Researcher: What surface does this nanobody cover on its target, a DUF3055 family protein from Bacillales?

Target sequence: MEKYIVLTNKDTFQTVLENEGLEPVETYHFYFFDKLKSKYTIAKVLDDSIKIQLFEEYEGKEYVNHIGVKFFETFGTIEAAREELNEIVKASGNSEDSQHSKLVKSEDVAV

Starting nanobody: QVQLVESGGGVVQPGRSLRLSCAASGFTISSARMGWYRQAPGKQRELVAYINGKLGTIRYADSVKGRFTISRDNSKNTMYLQMNSLKPEDTAVYYCARVGASIFDAEYWGQGTQVTVSS

Computed backbone of the complex, before any changes:
Amino acid sequence: MEKYIVLTNKDTFQTVLENEGLEPVETYHFYFFDKLKSKYTIAKVLDDSIKIQLFEEYEGKEYVNHIGVKFFETFGTIEAAREELNEIVKASGNSEDSQHSKLVKSEDVAV
Amino acid sequence: QVQLVESGGGVVQPGRSLRLSCAASGFTISSARMGWYRQAPGKQRELVAYINGKLGTIRYADSVKGRFTISRDNSKNTMYLQMNSLKPEDTAVYYCARVGASIFDAEYWGQGTQVTVSS
């Protein structure tokens, strides 16, 4: 059974995408008022036992987390992951803000 | 404007219970990804519990599984964390947050509510 997760990279939150237990397959760039706000990578889980390294910045400090795959919301198909990503992007703005939001598939995975 | 307000913290003895509330405004929690996080003194924030309003997915940190329950009252636009069998290691400031595309990518944070478990 295939298993996909969505990973986020943005100014204050960086997910390490290089992981032998993950296969990044698609990357999307999210723009708000023509500014790049975040990147979302759909990754296939190759090994359920891995931990994913996350860097988070707040209060002027950088923090490292190692989070087991079991804590991520998983999808059985890439289509389900794409649909959920679209819903999240639409839900993050009000009706006016959604007019200025754009999700663009990157030609390069993880970039 | 998105706003999250936590309440229900306090000082309790080990083994007791508390219920935290997170009142949301500026968005509807019934379709949102929401989480409870906590930060103990000198430590980084950690995820405690997560709920995806649309899909119904719920996740708990191993340290709280079986003791804590996340829930919502959509009519009040409020999320809850029921904390049973509290231990001293549960002492922390608890935050509610609206979660982005990844379960650990919080976009908006509340101000926090202190929970202290001590004899």

Modeller: It covers a patch of strands, loops and helix, where hydrophobic side chains lie among glutamates and lysines. All structures and binding effects here are computed, not measured. Numbering runs sequentially along each chain, with no antibody scheme, and each design is compared with its parent, the best so far.

Researcher: In CDR3, D105 forms a salt bridge with target K10, hydrogen-bonds to T8 and touches F13. Is D105R likely to hurt the interaction?

Modeller: Yes, predicted binding falls sharply, and no reliable complex emerges. Reversing the charge probably turns attraction to target K10 into repulsion.

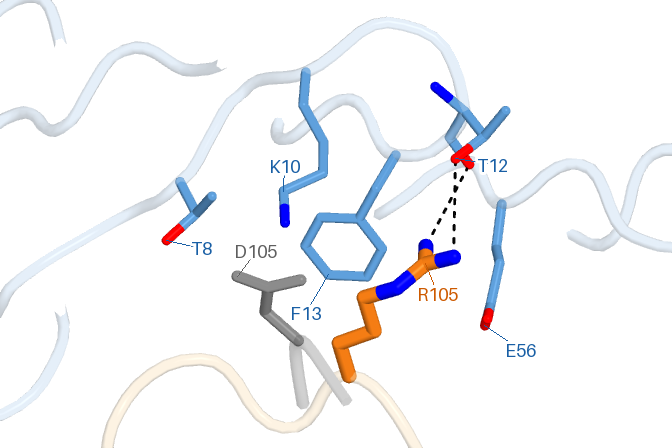
D105R, with the old side chain gray, the new one orange, and target residues including T8, K10 and F13 blue. Here and below, any dashes link polar atoms that lie close in one sampled model; some don't hold up in repeat predictions, and the text doesn't count them.

Researcher: A101 rests against target Y40 and I88, and I103 against F71 and F72. Is A101S with I103F bad news?

Modeller: Yes, modelled binding suffers. S101 gains a hydrogen bond to target T8, F103 trades target F72 for I67, and binder T57 loses its bond to target E73. Neither mutation can be singled out here.

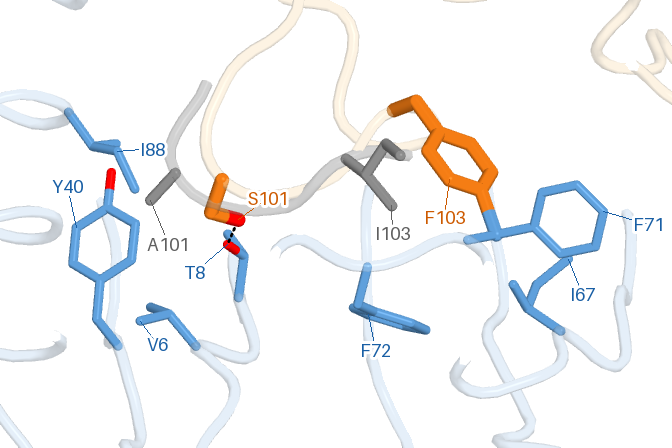
A101S and I103F beside target T8, Y40, I67, F71 and F72.

Researcher: In CDR2, K54 pairs with target E87. Would you expect K54Y to help engagement?

Modeller: No, it should hinder it. The binder's placement is uncertain, but tyrosine lacks the charge that suits this acidic helix.

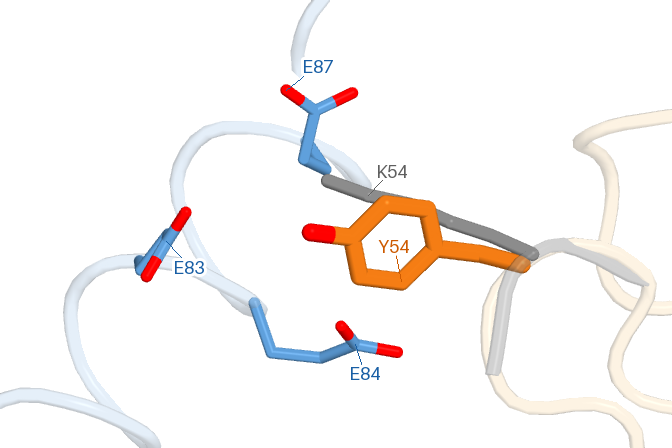
K54Y beside target E83, E84 and E87.

Researcher: R33 in CDR1 bridges target E73 and E84 and touches I88, while A106 grazes target K10. Would R33Y with A106V make the binder better?

Modeller: Probably not; it looks far worse, with no dependable binding geometry. Losing arginine's salt bridges is a plausible cause, though valine may contribute.

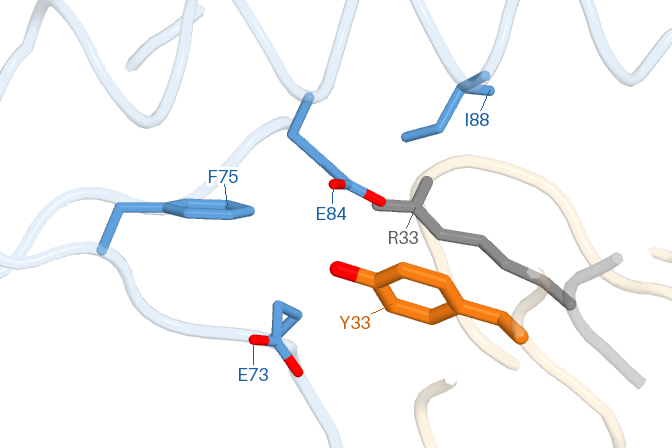
R33Y beside target E73, E84 and I88.

Researcher: F104 nestles among target F13, L54, I67, F71 and F72. If we introduce F104L and D105L, replacing target K10's partner too, should we expect improvement?

Modeller: No, expect a steep decline. The new contacts are unresolved, but leucine cannot form a salt bridge, and altered packing at 104 may add to the cost.

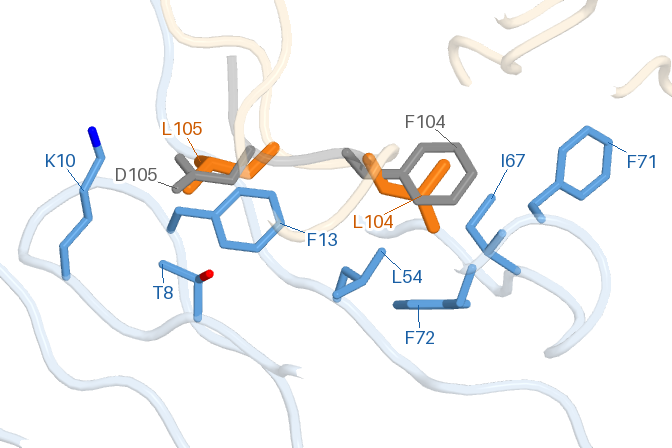
F104L and D105L beside target K10, F13, I67 and F72.

Researcher: At that same hydrophobic cluster and salt bridge, what is the predicted effect of F104I with D105Y?

Modeller: Negative, strongly so. No trustworthy arrangement is found. The missing aspartate is again a suspect, so this says little about isoleucine itself.

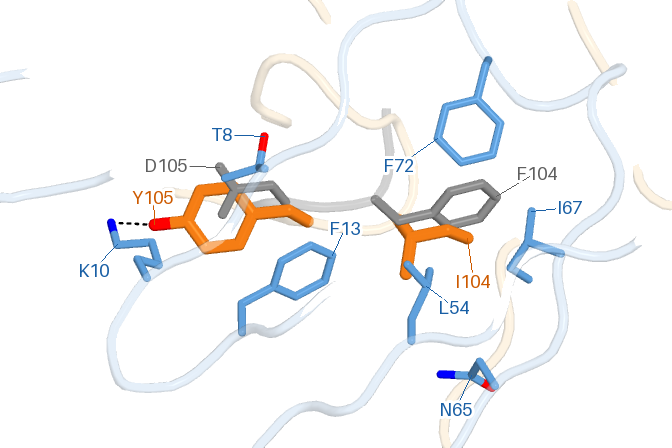
F104I and D105Y beside target T8, K10, F13 and I67.

Researcher: S102 in CDR3 only brushes target V6, T8 and F72. Is S102L likely to hurt?

Modeller: Yes, binding is predicted to weaken. Without a settled complex the reason is unclear, though a branched, nonpolar side chain may fit poorly there.

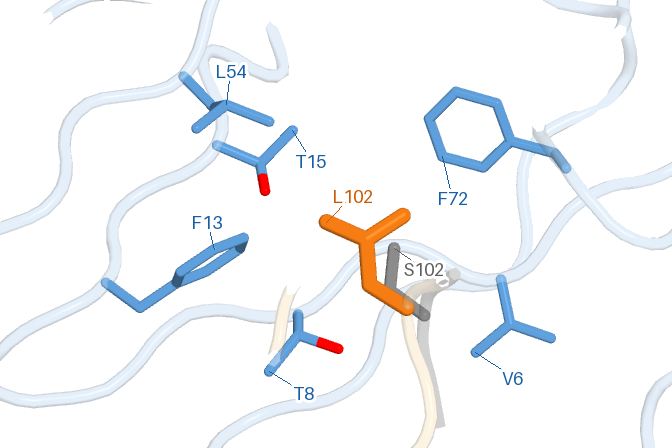
S102L beside target V6, T8 and F72.

Researcher: Is replacing that lightly engaged serine through S102N bad news, alongside V99A at a CDR3 position with no lasting target contact?

Modeller: No, good news: predicted binding rises, and this becomes the parent. N102 hydrogen-bonds to the backbone of target V6 and leans on F72. That may outweigh A101 losing target I88 and I103 losing target F72, although V99A could help indirectly.

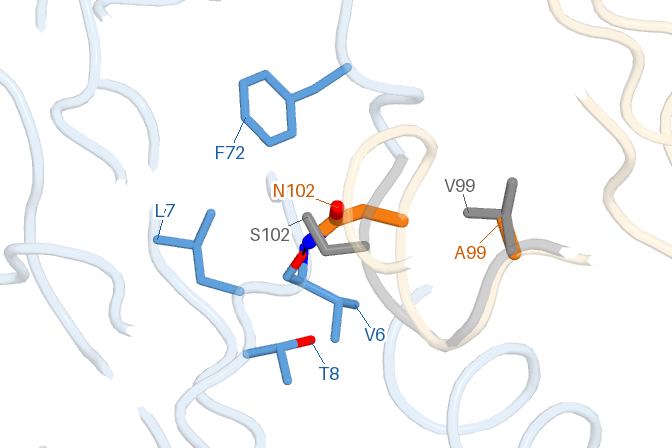
S102N and V99A, with target V6, T8 and F72.

Researcher: A101 now touches just target Y40. Would you expect A101S alone to help?

Modeller: No, it should hinder engagement. Serine adds contact with target V6 and a hydrogen bond to T8, while binder T57 loses its packing against target E73. Perhaps burying a hydroxyl costs more than the bond repays.

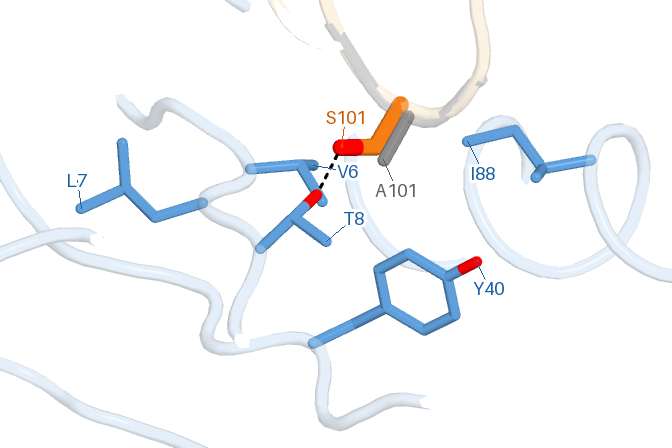
A101S beside target V6, T8 and Y40.

Researcher: N102 bonds to the target backbone, and F104 sits in the hydrophobic cluster. Would N102D with F104S make the binder better?

Modeller: Probably not; it looks much worse and has no convincing placement. Serine likely leaves the cluster unfilled, and aspartate may bring an unpaired charge.

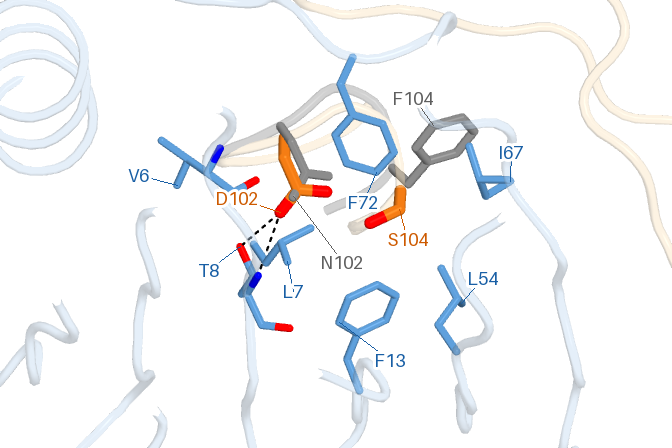
N102D and F104S beside target V6, F13, I67 and F72.

Researcher: N102 meets target V6 and F72, and I103 meets F71. If we introduce N102W and I103W, should we expect improvement?

Modeller: No, expect a large decline. The contacts cannot be assigned, but two tryptophans may crowd the loop.

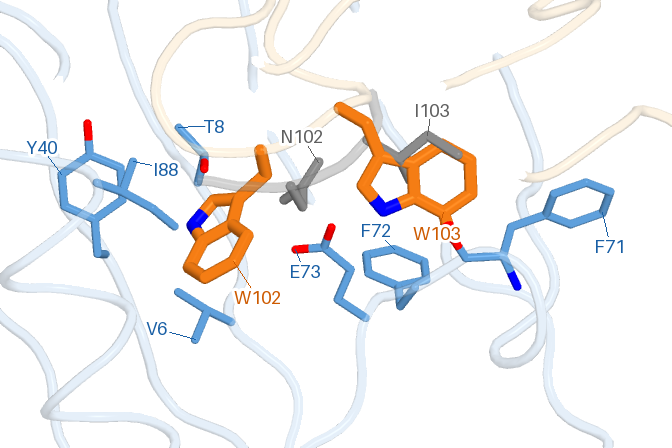
N102W and I103W beside target V6, Y40, F71 and F72.

Researcher: What is the predicted effect of I103F alone, changing that contact with target F71?

Modeller: Positive, so it joins the parent. F103 now lies against target E73, while binder Y50 loses its hold on E73 and binder R33 its packing against target E84. These contacts do not readily explain the gain.

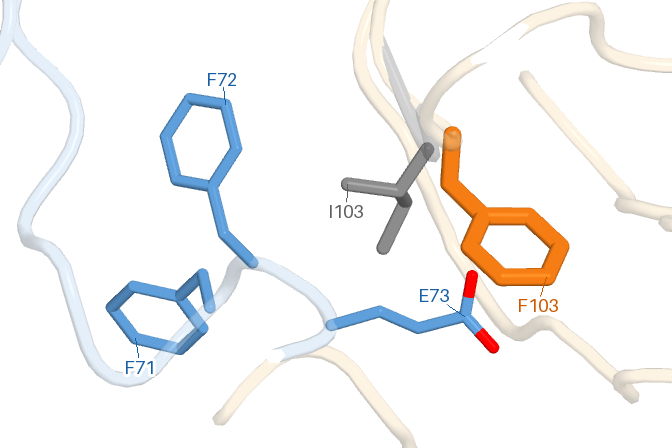
I103F beside target F71, F72 and E73.

Researcher: N102 still meets target V6 and F72, while F104 touches L54, I67, F71 and F72. Is N102R with F104P likely to hurt?

Modeller: Yes, a severe loss is predicted, with no clear docking arrangement. Proline may distort CDR3 and remove packing, while arginine may be too long.

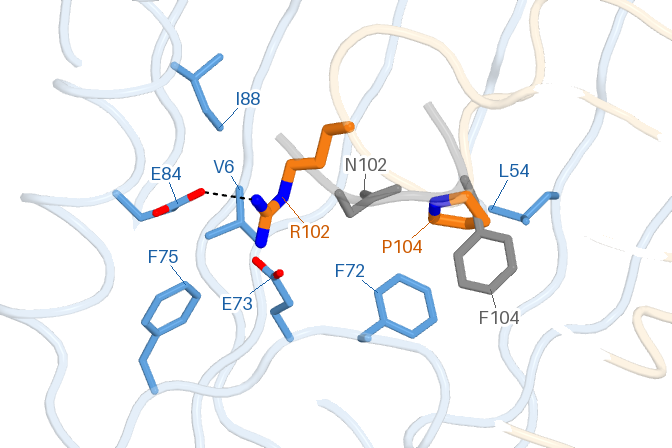
N102R and F104P, with target V6, L54, F72 and E73.

Researcher: In this parent K54 pairs with target E83, and F104 occupies the cluster. Is K54Q with F104S bad news?

Modeller: Yes, computed binding suffers badly. The geometry is uncertain, but giving up both a salt bridge and hydrophobic bulk is the likely cost.

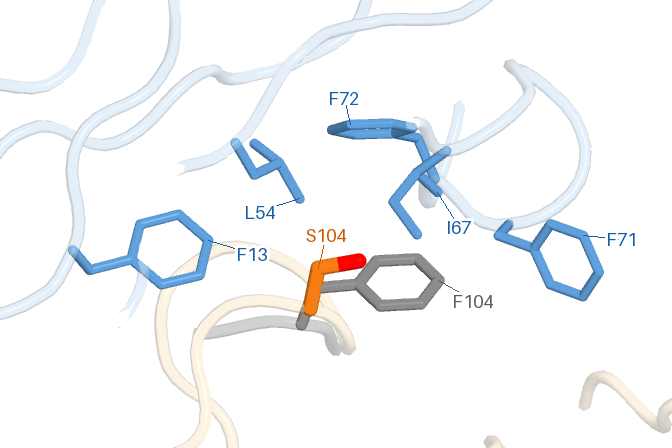
F104S beside target F13, L54, I67, F71 and F72.

Researcher: N52 in CDR2 hydrogen-bonds to target E73, and E107 in CDR3 skims target K10 and Y40. Would you expect N52D with E107D to help?

Modeller: No, it should greatly hinder engagement. D52 puts a negative charge beside target E73, while D107 only grazes target S92. Repulsion is the likeliest explanation, though the mutations are not separated.

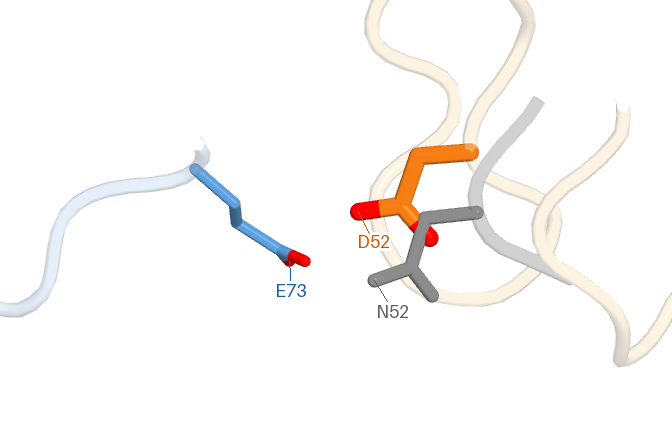
N52D beside target E73.

Researcher: Would K54Q alone, replacing the partner of target E83, make the binder better?

Modeller: Probably not; it looks worse. Glutamine finds no stable contact. Together with K54Y, this suggests that the positive charge matters.

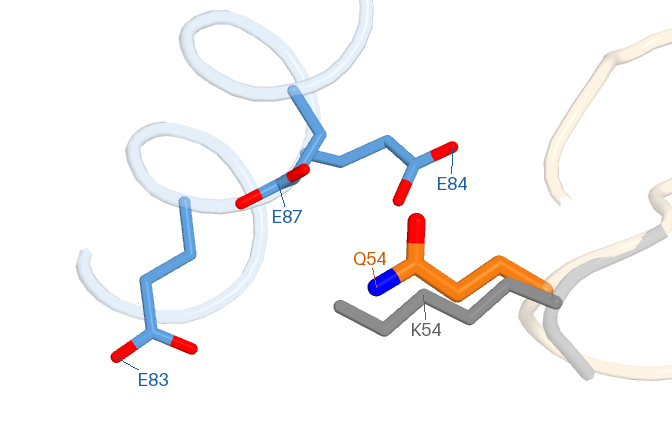
K54Q beside target E83, E84 and E87.

Researcher: F103 lies against target E73, and F104 against L54, I67, F71 and F72. If we introduce F103M and F104I, should we expect improvement?

Modeller: Yes, a large improvement is expected, and both are kept. M103 touches target F71 and F72 and makes a backbone-to-backbone hydrogen bond with F71, while I104 meets target F13, I67 and F71. Elsewhere, binder V2 reaches target N94 and binder G26 bonds to target S95. Binder R33, N102 and D105 lose their bonds to target E73, V6 and T8, respectively. Slimmer side chains may let the nanobody settle differently, but the credit belongs to the pair.

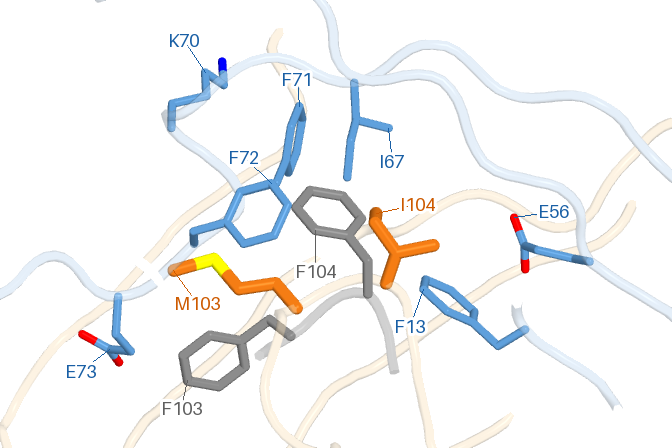
F103M and F104I beside target F13, I67, F71 and F72.

Researcher: Which design comes out best overall?

Modeller: The one carrying V99A, S102N, I103M and F104I. It is predicted to bind far better than the start, with a confidently modelled interface.

Its sequence: QVQLVESGGGVVQPGRSLRLSCAASGFTISSARMGWYRQAPGKQRELVAYINGKLGTIRYADSVKGRFTISRDNSKNTMYLQMNSLKPEDTAVYYCARAGANMIDAEYWGQGTQVTVSS

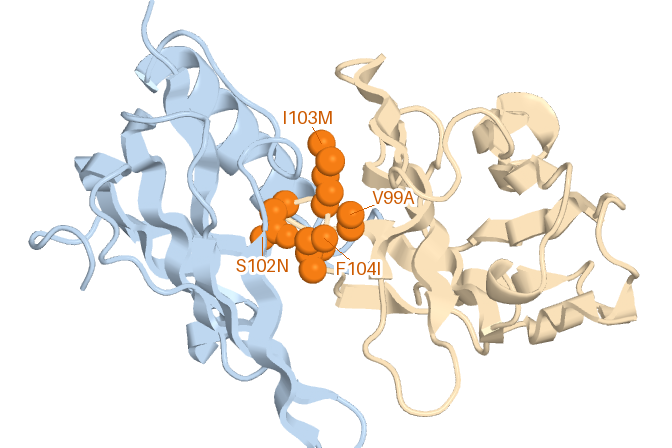
The final complex, with the target pale blue, the binder pale orange and side chains that differ from the start as orange spheres.

Researcher: What does this target want from a binder?

Modeller: The predictions favor a hydrophobic CDR3 tip against target F13, I67, F71 and F72, best supplied here by M103 with I104, so aromatic rings are not required. Beside it, they favor a small alanine at binder position 101 and asparagine at 102, whose benefit appears only alongside V99A.

Around that core, they favor complementary polar groups: binder D105 for target K10, binder R33 and K54 for the acidic helix, and a neutral hydrogen-bond donor, binder N52, for target E73. The evidence for R33 and N52 comes from paired mutations.

They disfavor designs that remove those charges, put an acid beside target E73, crowd binder position 102, or place serine or proline at 104. An extra hydrogen bond, as with A101S, is not enough to improve predicted binding.